The target is D-aminoacyl-tRNA deacylase.

Target sequence: MRVVIQRVNHAQVDIDGKTVGNIGKGFLLLVGIKNGDDLSVIKKAADKIAKMRIFEDEEGKTNLSLKDVNGEILSVSQFTLMANTKKGNRPSFVEAMRPPMSKELWEDFNKELENDGFHVETGEFGADMKVSLENDGPFTIVLDL

Starting minibinder sequence: GYRWILEMKAPSDNEEELEASFRKFRRQLKKLLRGPDGEPAEAEELTSLRALLAELDADDEDQ

The two are predicted to dock like this:
Amino acid sequence: MRVVIQRVNHAQVDIDGKTVGNIGKGFLLLVGIKNGDDLSVIKKAADKIAKMRIFEDEEGKTNLSLKDVNGEILSVSQFTLMANTKKGNRPSFVEAMRPPMSKELWEDFNKELENDGFHVETGEFGADMKVSLENDGPFTIVLDL
Amino acid sequence: GYRWILEMKAPSDNEEELEASFRKFRRQLKKLLRGPDGEPAEAEELTSLRALLAELDADDEDQ
């Protein structure tokens, strides 16, 4: 499982000019599911994201978690995040888990985040999506499990 | 902060379209390496993103 974690002041997903997900301060998550991922990996990823201390406190130190800042989550499934680009090869997507199981695991991941107490908004699995964000950075963490 | 747009394309059965979608996504992801002024940032908080992009860019030997 691979997650790109982007700290944002706000983010939204538009599909065909309609906003389907919208958050304020928090995380944009770009989520890739690979072959072999299971509920154990999903729960571990959600736990790490919930506990990650990457928001600045009043002294400007990154001591605060997403929960400490009442942050929200926008979760977006990204199939090509699992691309394999070994030297001399065209990009390969054979390691990316196929639907319906990849969709189910992504939904289970979002549910684990909700169970941790976060407001979670999502894109639409397998859709053409326009993701707009105000970057709260530069601050981007890649979680590889 | 500064604003980004990431265009996410549906997966395609056509390999050329899927590869083009990946290359577009990779270019858009590289924009997250920029600071508020739009210039490349040298923040420690980007270390894992740089590692990912080095992996995803198999032909880029100086990135």

Every structure and binding outcome here is a computer prediction, and none comes from a lab experiment.

## Design 1: Leu6 and Leu56

With L6V and L56N, the binder is far less likely to bind, by the model, than its parent, the starting sequence. In the parent, Leu6 sits on a strand, pairing backbones with the target's Val131 and resting against its Leu133, while Leu56 in the second helix only grazes the target. The variant has no reliable pose, though valine may be too short to replace Leu6.

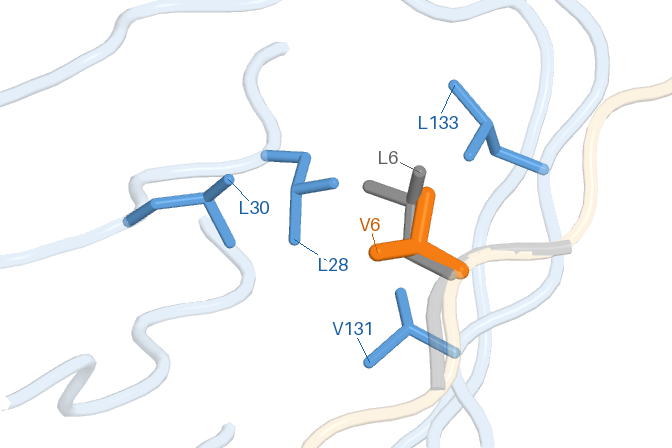
L6V, with the old side chain in gray, the new one in orange, and target residues Leu28, Leu30, Val131 and Leu133 in blue. Here and below, any dashes link polar atoms that lie close in one sampled model; the text goes by what most predictions agree on, which may be fewer bonds.

## Design 2: Both helices

E16V, F25Q and L52W together make predicted affinity fall sharply, and the model cannot settle on a complex. The binder's Glu16 is peripheral, but Phe25 in the first helix lies against target Leu30, Gln78 and Leu81, and Leu52 in the second meets target Arg2 and Val142. Polar glutamine or bulky tryptophan could spoil that packing.

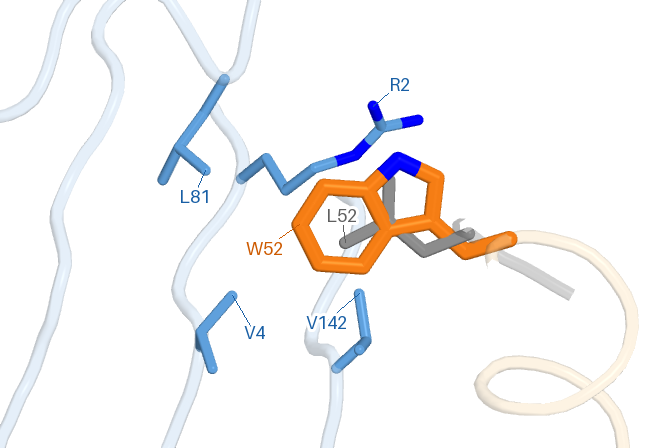
L52W beside target Arg2, Val4, Leu81 and Val142.

## Design 3: Smaller side chains

The pair L18S and F22V comes out behind in the prediction. The binder's Leu18 covers target Phe79 and Phe93, whereas serine makes no lasting contact. Its Phe22 spans target Thr80, Ala83, Thr85, Pro91 and Phe93, of which valine keeps only Thr80. The binder also shifts, probably because its first helix no longer fills this surface.

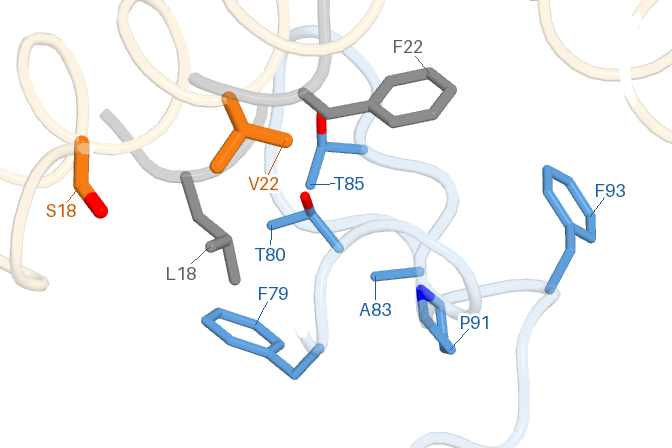
F22V and L18S near target Phe79, Thr80, Pro91 and Phe93.

## Design 4: Two tyrosines and a serine

Combining K9Y, F25S and S48Y is computed to be strongly unfavorable. In the parent, Lys9 forms a salt bridge with target Asp128, and Ser48 hydrogen-bonds to the backbone of target Val142. Without a trustworthy pose the cause stays open, but removing the binder's Phe25 ring is again a suspect.

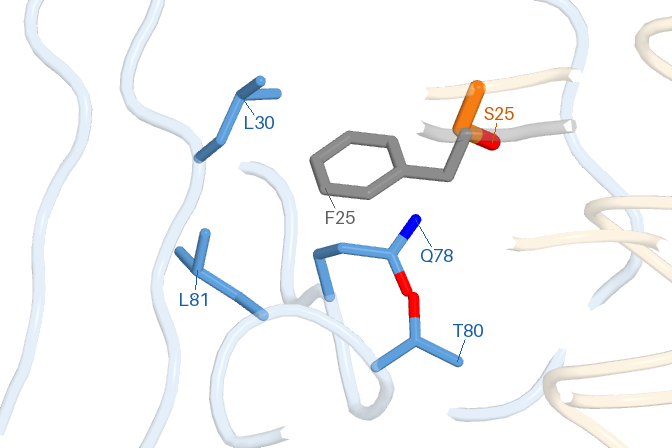
F25S, overlaid on the parent's pose, with target Leu30, Gln78, Thr80 and Leu81.

## Design 5: Ala41 and Leu52

A41Q with L52P lands far behind the parent in the prediction, with no clear binding position. The parent's Ala41 lies in a loop against target Pro138. Proline at binder position 52 seems the likelier problem, since it removes the leucine side chain and cannot donate a helical backbone hydrogen bond.

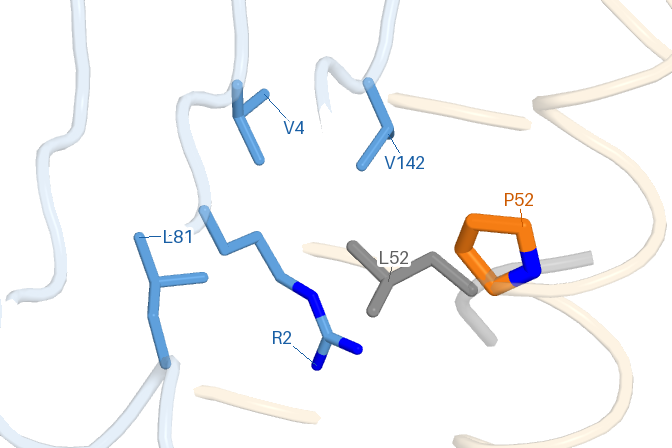
L52P next to target Arg2, Val4, Leu81 and Val142.

## Design 6: Two glutamates

Predicted affinity falls steeply with E19K and E45W. The binder's Glu19 forms a salt bridge with target Arg90, and lysine puts a positive charge beside that arginine instead. Binder Trp45 lies along target Pro138, Phe139 and Thr140 but lacks the parent's backbone hydrogen bond to Thr140. Both the repulsion and the missing bond could contribute.

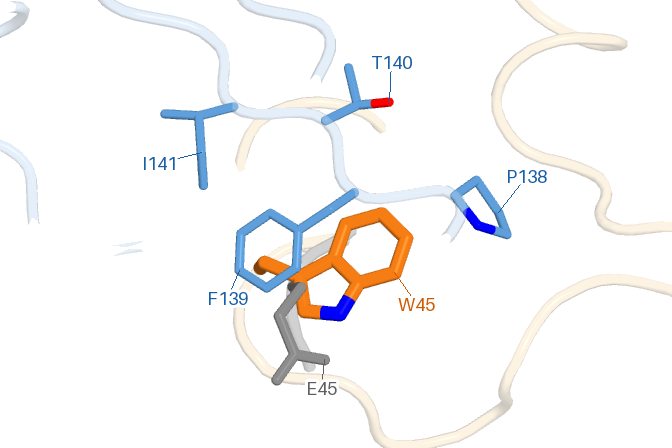
E45W alongside target Pro138, Phe139, Thr140 and Ile141.

## Design 7: Glu16, Leu52 and Leu56

A binder carrying E16D, L52E and L56V is much less likely to bind, by the model, and cannot be placed reliably. Of the replaced residues, only Leu52 makes substantial contact. Glutamate might seem a partner for target Arg2, but it probably suits the nearby nonpolar Val142 poorly.

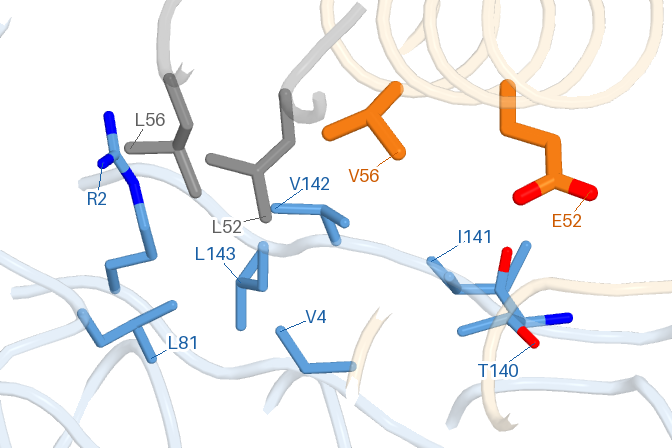
L52E and L56V, superimposed on the parent's pose, with target Arg2, Val4, Leu81 and Val142.

## Design 8: Phe22 and Glu55

F22L plus E55D is computed to be unfavorable. Binder Asp55 keeps the salt bridge to target Arg2 and the backbone hydrogen bond to Thr85. Binder Leu22 retains the ring's partners except target Thr85, and binder Leu49 loses target Val142. Looser packing is plausible, although new contacts elsewhere blur the explanation.

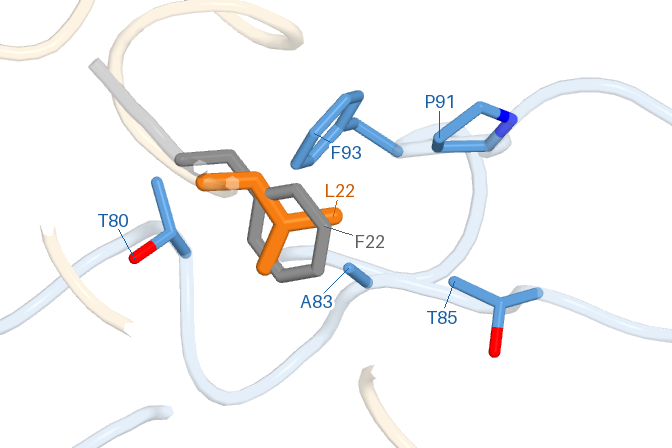
F22L among target Thr80, Ala83, Thr85, Pro91 and Phe93.

## Design 9: Ile5 and Leu46

After I5T and L46Y, predicted affinity falls. Binder Thr5 still touches target Lys130, while Tyr46 keeps target Pro138 but gives up Thr140. The binder's Ala41 also leaves Pro138, and its Tyr2 loses some contact with target Asn135. The larger ring may fit the binder's loop awkwardly.

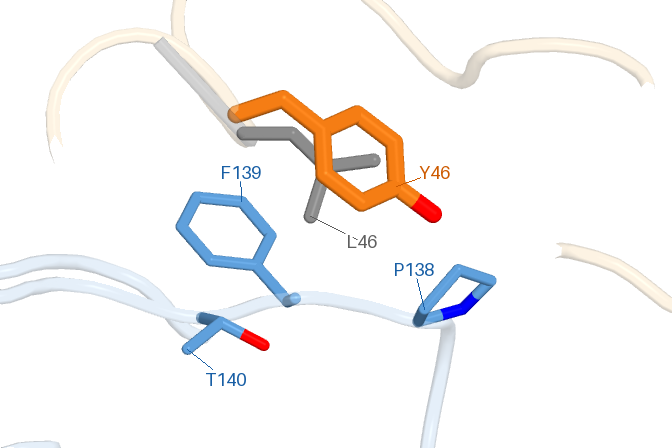
L46Y by target Pro138, Phe139 and Thr140.

## Design 10: Along the second helix

The prediction puts L52Q with A58H far behind, and yields no dependable complex. Histidine may crowd target Thr85, where the parent's small Ala58 rests. Glutamine at binder position 52 is uncharged, which hints that losing leucine's nonpolar shape matters even when no charge is introduced.

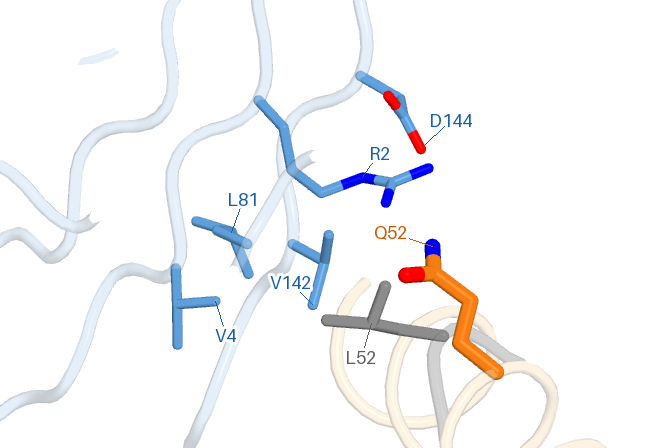
L52Q, placed on the parent's pose, near target Arg2, Val4, Leu81 and Val142.

## Design 11: Met8, Glu16 and Phe22

M8G, E16Q and F22H leave the design far less likely to bind, by the model, with its pose unresolved. The parent's Met8 reaches target Leu30, Gln78, Met129 and Val131. Glycine removes that side chain and may loosen the strand, while histidine makes the binder's well-packed position 22 more polar.

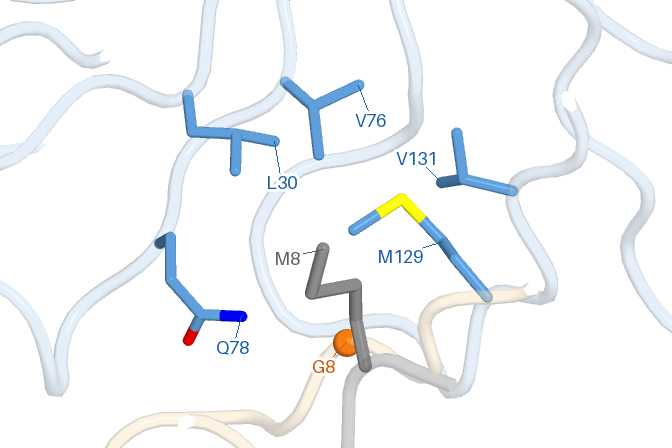
M8G facing target Leu30, Val76, Gln78, Met129 and Val131.

## Design 12: Glu45 and Leu56

With E45G and L56M, predicted affinity is essentially unchanged, so the parent stays. Binder Gly45 loses contact with target Phe139 but preserves the backbone hydrogen bond to Thr140, and binder Met56 only skims the surface. Set beside design 6, this suggests that the backbone bond matters more than the glutamate side chain.

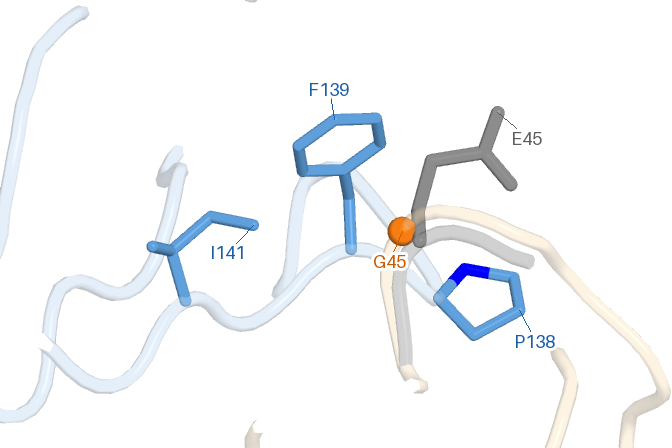
E45G with target Pro138, Phe139 and Ile141.

## Design 13: Leu6 and Leu49

L6Y together with L49M is computed to be highly unfavorable. Binder Tyr6 actually gains contacts, including a hydrogen bond to target Gln6 and packing against Leu28 and Leu30. However, binder Met49 loses target Val142, and the binder's Tyr2 and Trp4 lose contacts with target Asn135. Accommodating the ring may come at a cost elsewhere.

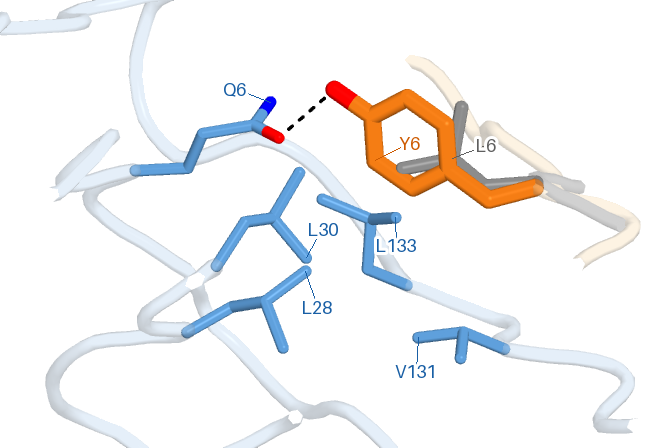
L6Y amid target Gln6, Leu28, Leu30, Val131 and Leu133.

## Design 14: Ser48 and Asp57

S48V and D57L bring a large drop in predicted affinity, and no convincing pose emerges. The parent's Asp57 has no stable target contact, whereas its Ser48 bonds to the backbone of target Val142. Valine's side chain cannot hydrogen-bond and is a weak helix former, making it the more plausible cause.

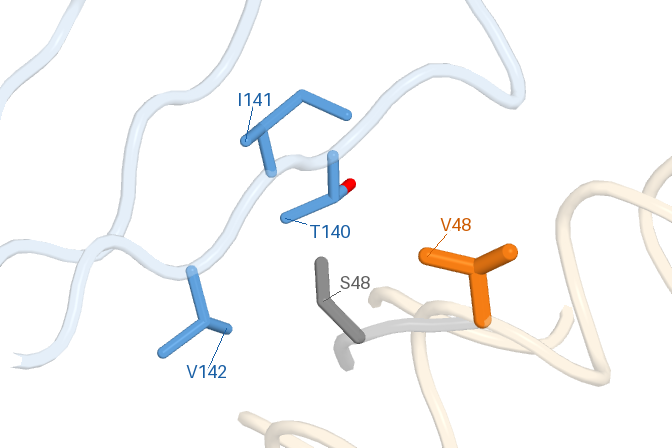
S48V, overlaid on the parent's pose, beside target Thr140, Ile141 and Val142.

## Design 15: Two loops and a helix

P11V, A43V and L52D come out far behind in the prediction, with no reliable placement. The parent's Pro11 nestles against target Phe79 and Gly126, and its Ala43 brushes target Pro138. Every replacement of binder Leu52 has ended this way, which implicates that position, although other changes always came along.

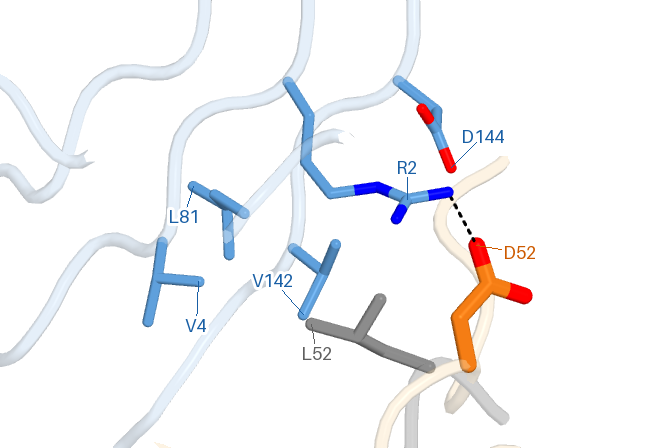
L52D near target Arg2, Val4, Leu81, Val142 and Asp144.

## Design 16: Met8 and Leu18

With M8L and L18N, predicted affinity rises, and this design becomes the parent. Binder Leu8 keeps the backbone pairing with target Met129 but touches less of the target than methionine did. Binder Asn18, unlike the earlier serine, still reaches target Phe79 and Phe93, and binder Leu6 trades target Leu133 for Leu30. These contacts do not readily explain the gain, and neither change can be credited alone.

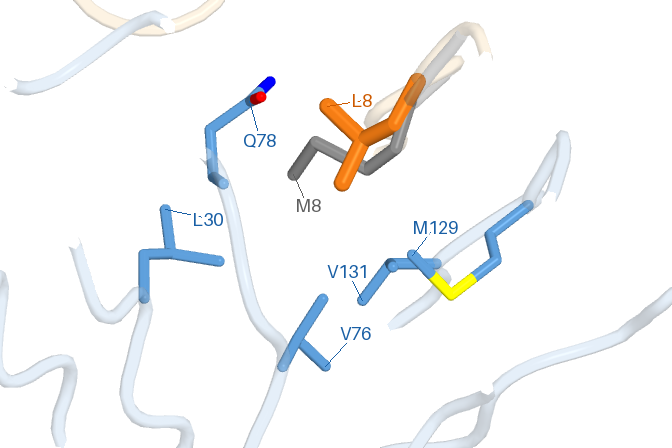
M8L opposite target Leu30, Val76, Gln78, Met129 and Val131.

## Design 17: Glu19, Ser48 and Asp59

Adding E19I, S48D and D59L makes the design more likely to bind, by the model, and all three pass into the new parent. Binder Leu59 spreads across target Ala83, Asn84 and Thr85, where aspartate met only Thr85. Binder Asp48 keeps the hydrogen bond to target Val142 and adds contact with Ile141.

Binder Ile19 stays against target Pro91 but surrenders the salt bridge to Arg90, which the binder's Glu16 takes up. The broader packing may outweigh the costs, which include binder Arg23 now sitting near that positive charge.

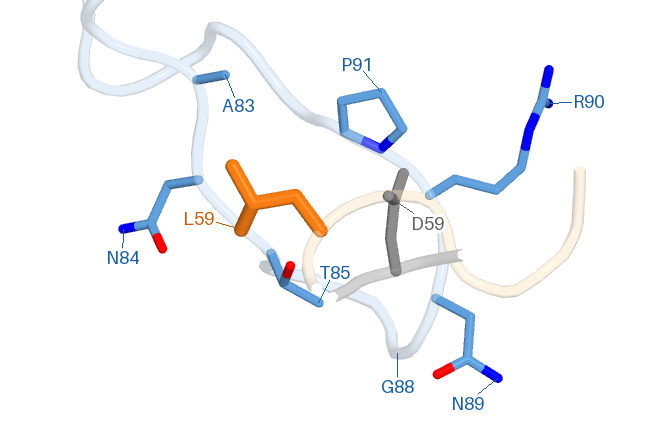
D59L with target Ala83, Asn84, Thr85, Asn89 and Pro91.

## Design 18: Arg3, Trp4 and Leu32

R3S, W4R and L32M come out about level with the parent in the prediction and are not kept. Binder position 3 hardly engages the target either way, and Arg4 preserves tryptophan's backbone pairing and packing with target Leu133. Binder Met32 moves from target Pro138 to Leu133. This end of the strand seems tolerant as long as its backbone stays paired.

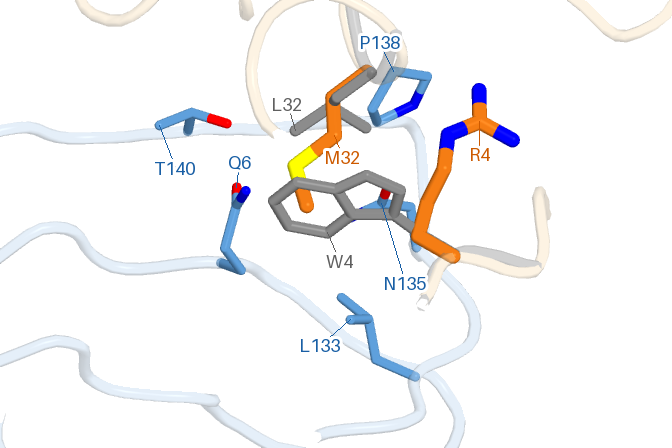
W4R and L32M around target Gln6, Leu133, Asn135 and Pro138.

## What this target wants

Design 17 is the best overall, far ahead of the start in the prediction. It carries M8L, L18N, E19I, S48D and D59L.

Final sequence: GYRWILELKAPSDNEEENIASFRKFRRQLKKLLRGPDGEPAEAEELTDLRALLAELDALDEDQ

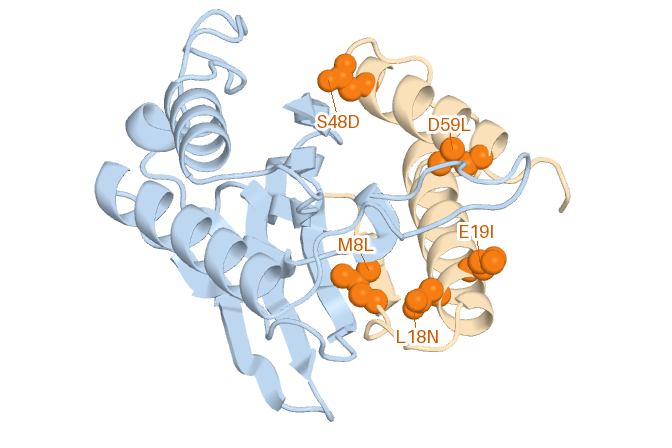
The final complex, with the target in pale blue, the binder in pale orange and side chains that differ from the start as orange spheres.

The predictions favor a binder strand whose positions 4, 6 and 8 pair backbones with target Leu133, Val131 and Met129, with leucine at 6 and 8. On the first helix, they favor aromatic rings: Phe22 against target Thr80, Pro91 and Phe93, and Phe25 against target Leu30 and Leu81. Binder position 18 seems to need enough reach to meet target Phe79 and Phe93, and an acidic residue nearby suits target Arg90.

Farther along the binder, the favored pattern is a backbone bond from position 45 to target Thr140, a small hydrogen-bonding side chain at 48, Leu52 against target Arg2 and Val142, and leucine at 59 over the target loop around Asn84.

Because the changes came in groups, each single-position lesson is an inference. With that caution, the predictions argue against replacing the binder's Phe22, Phe25 or Leu52, and against valine or tyrosine at 6 or 48, glycine at 8, and lysine at 19 facing the target's Arg90.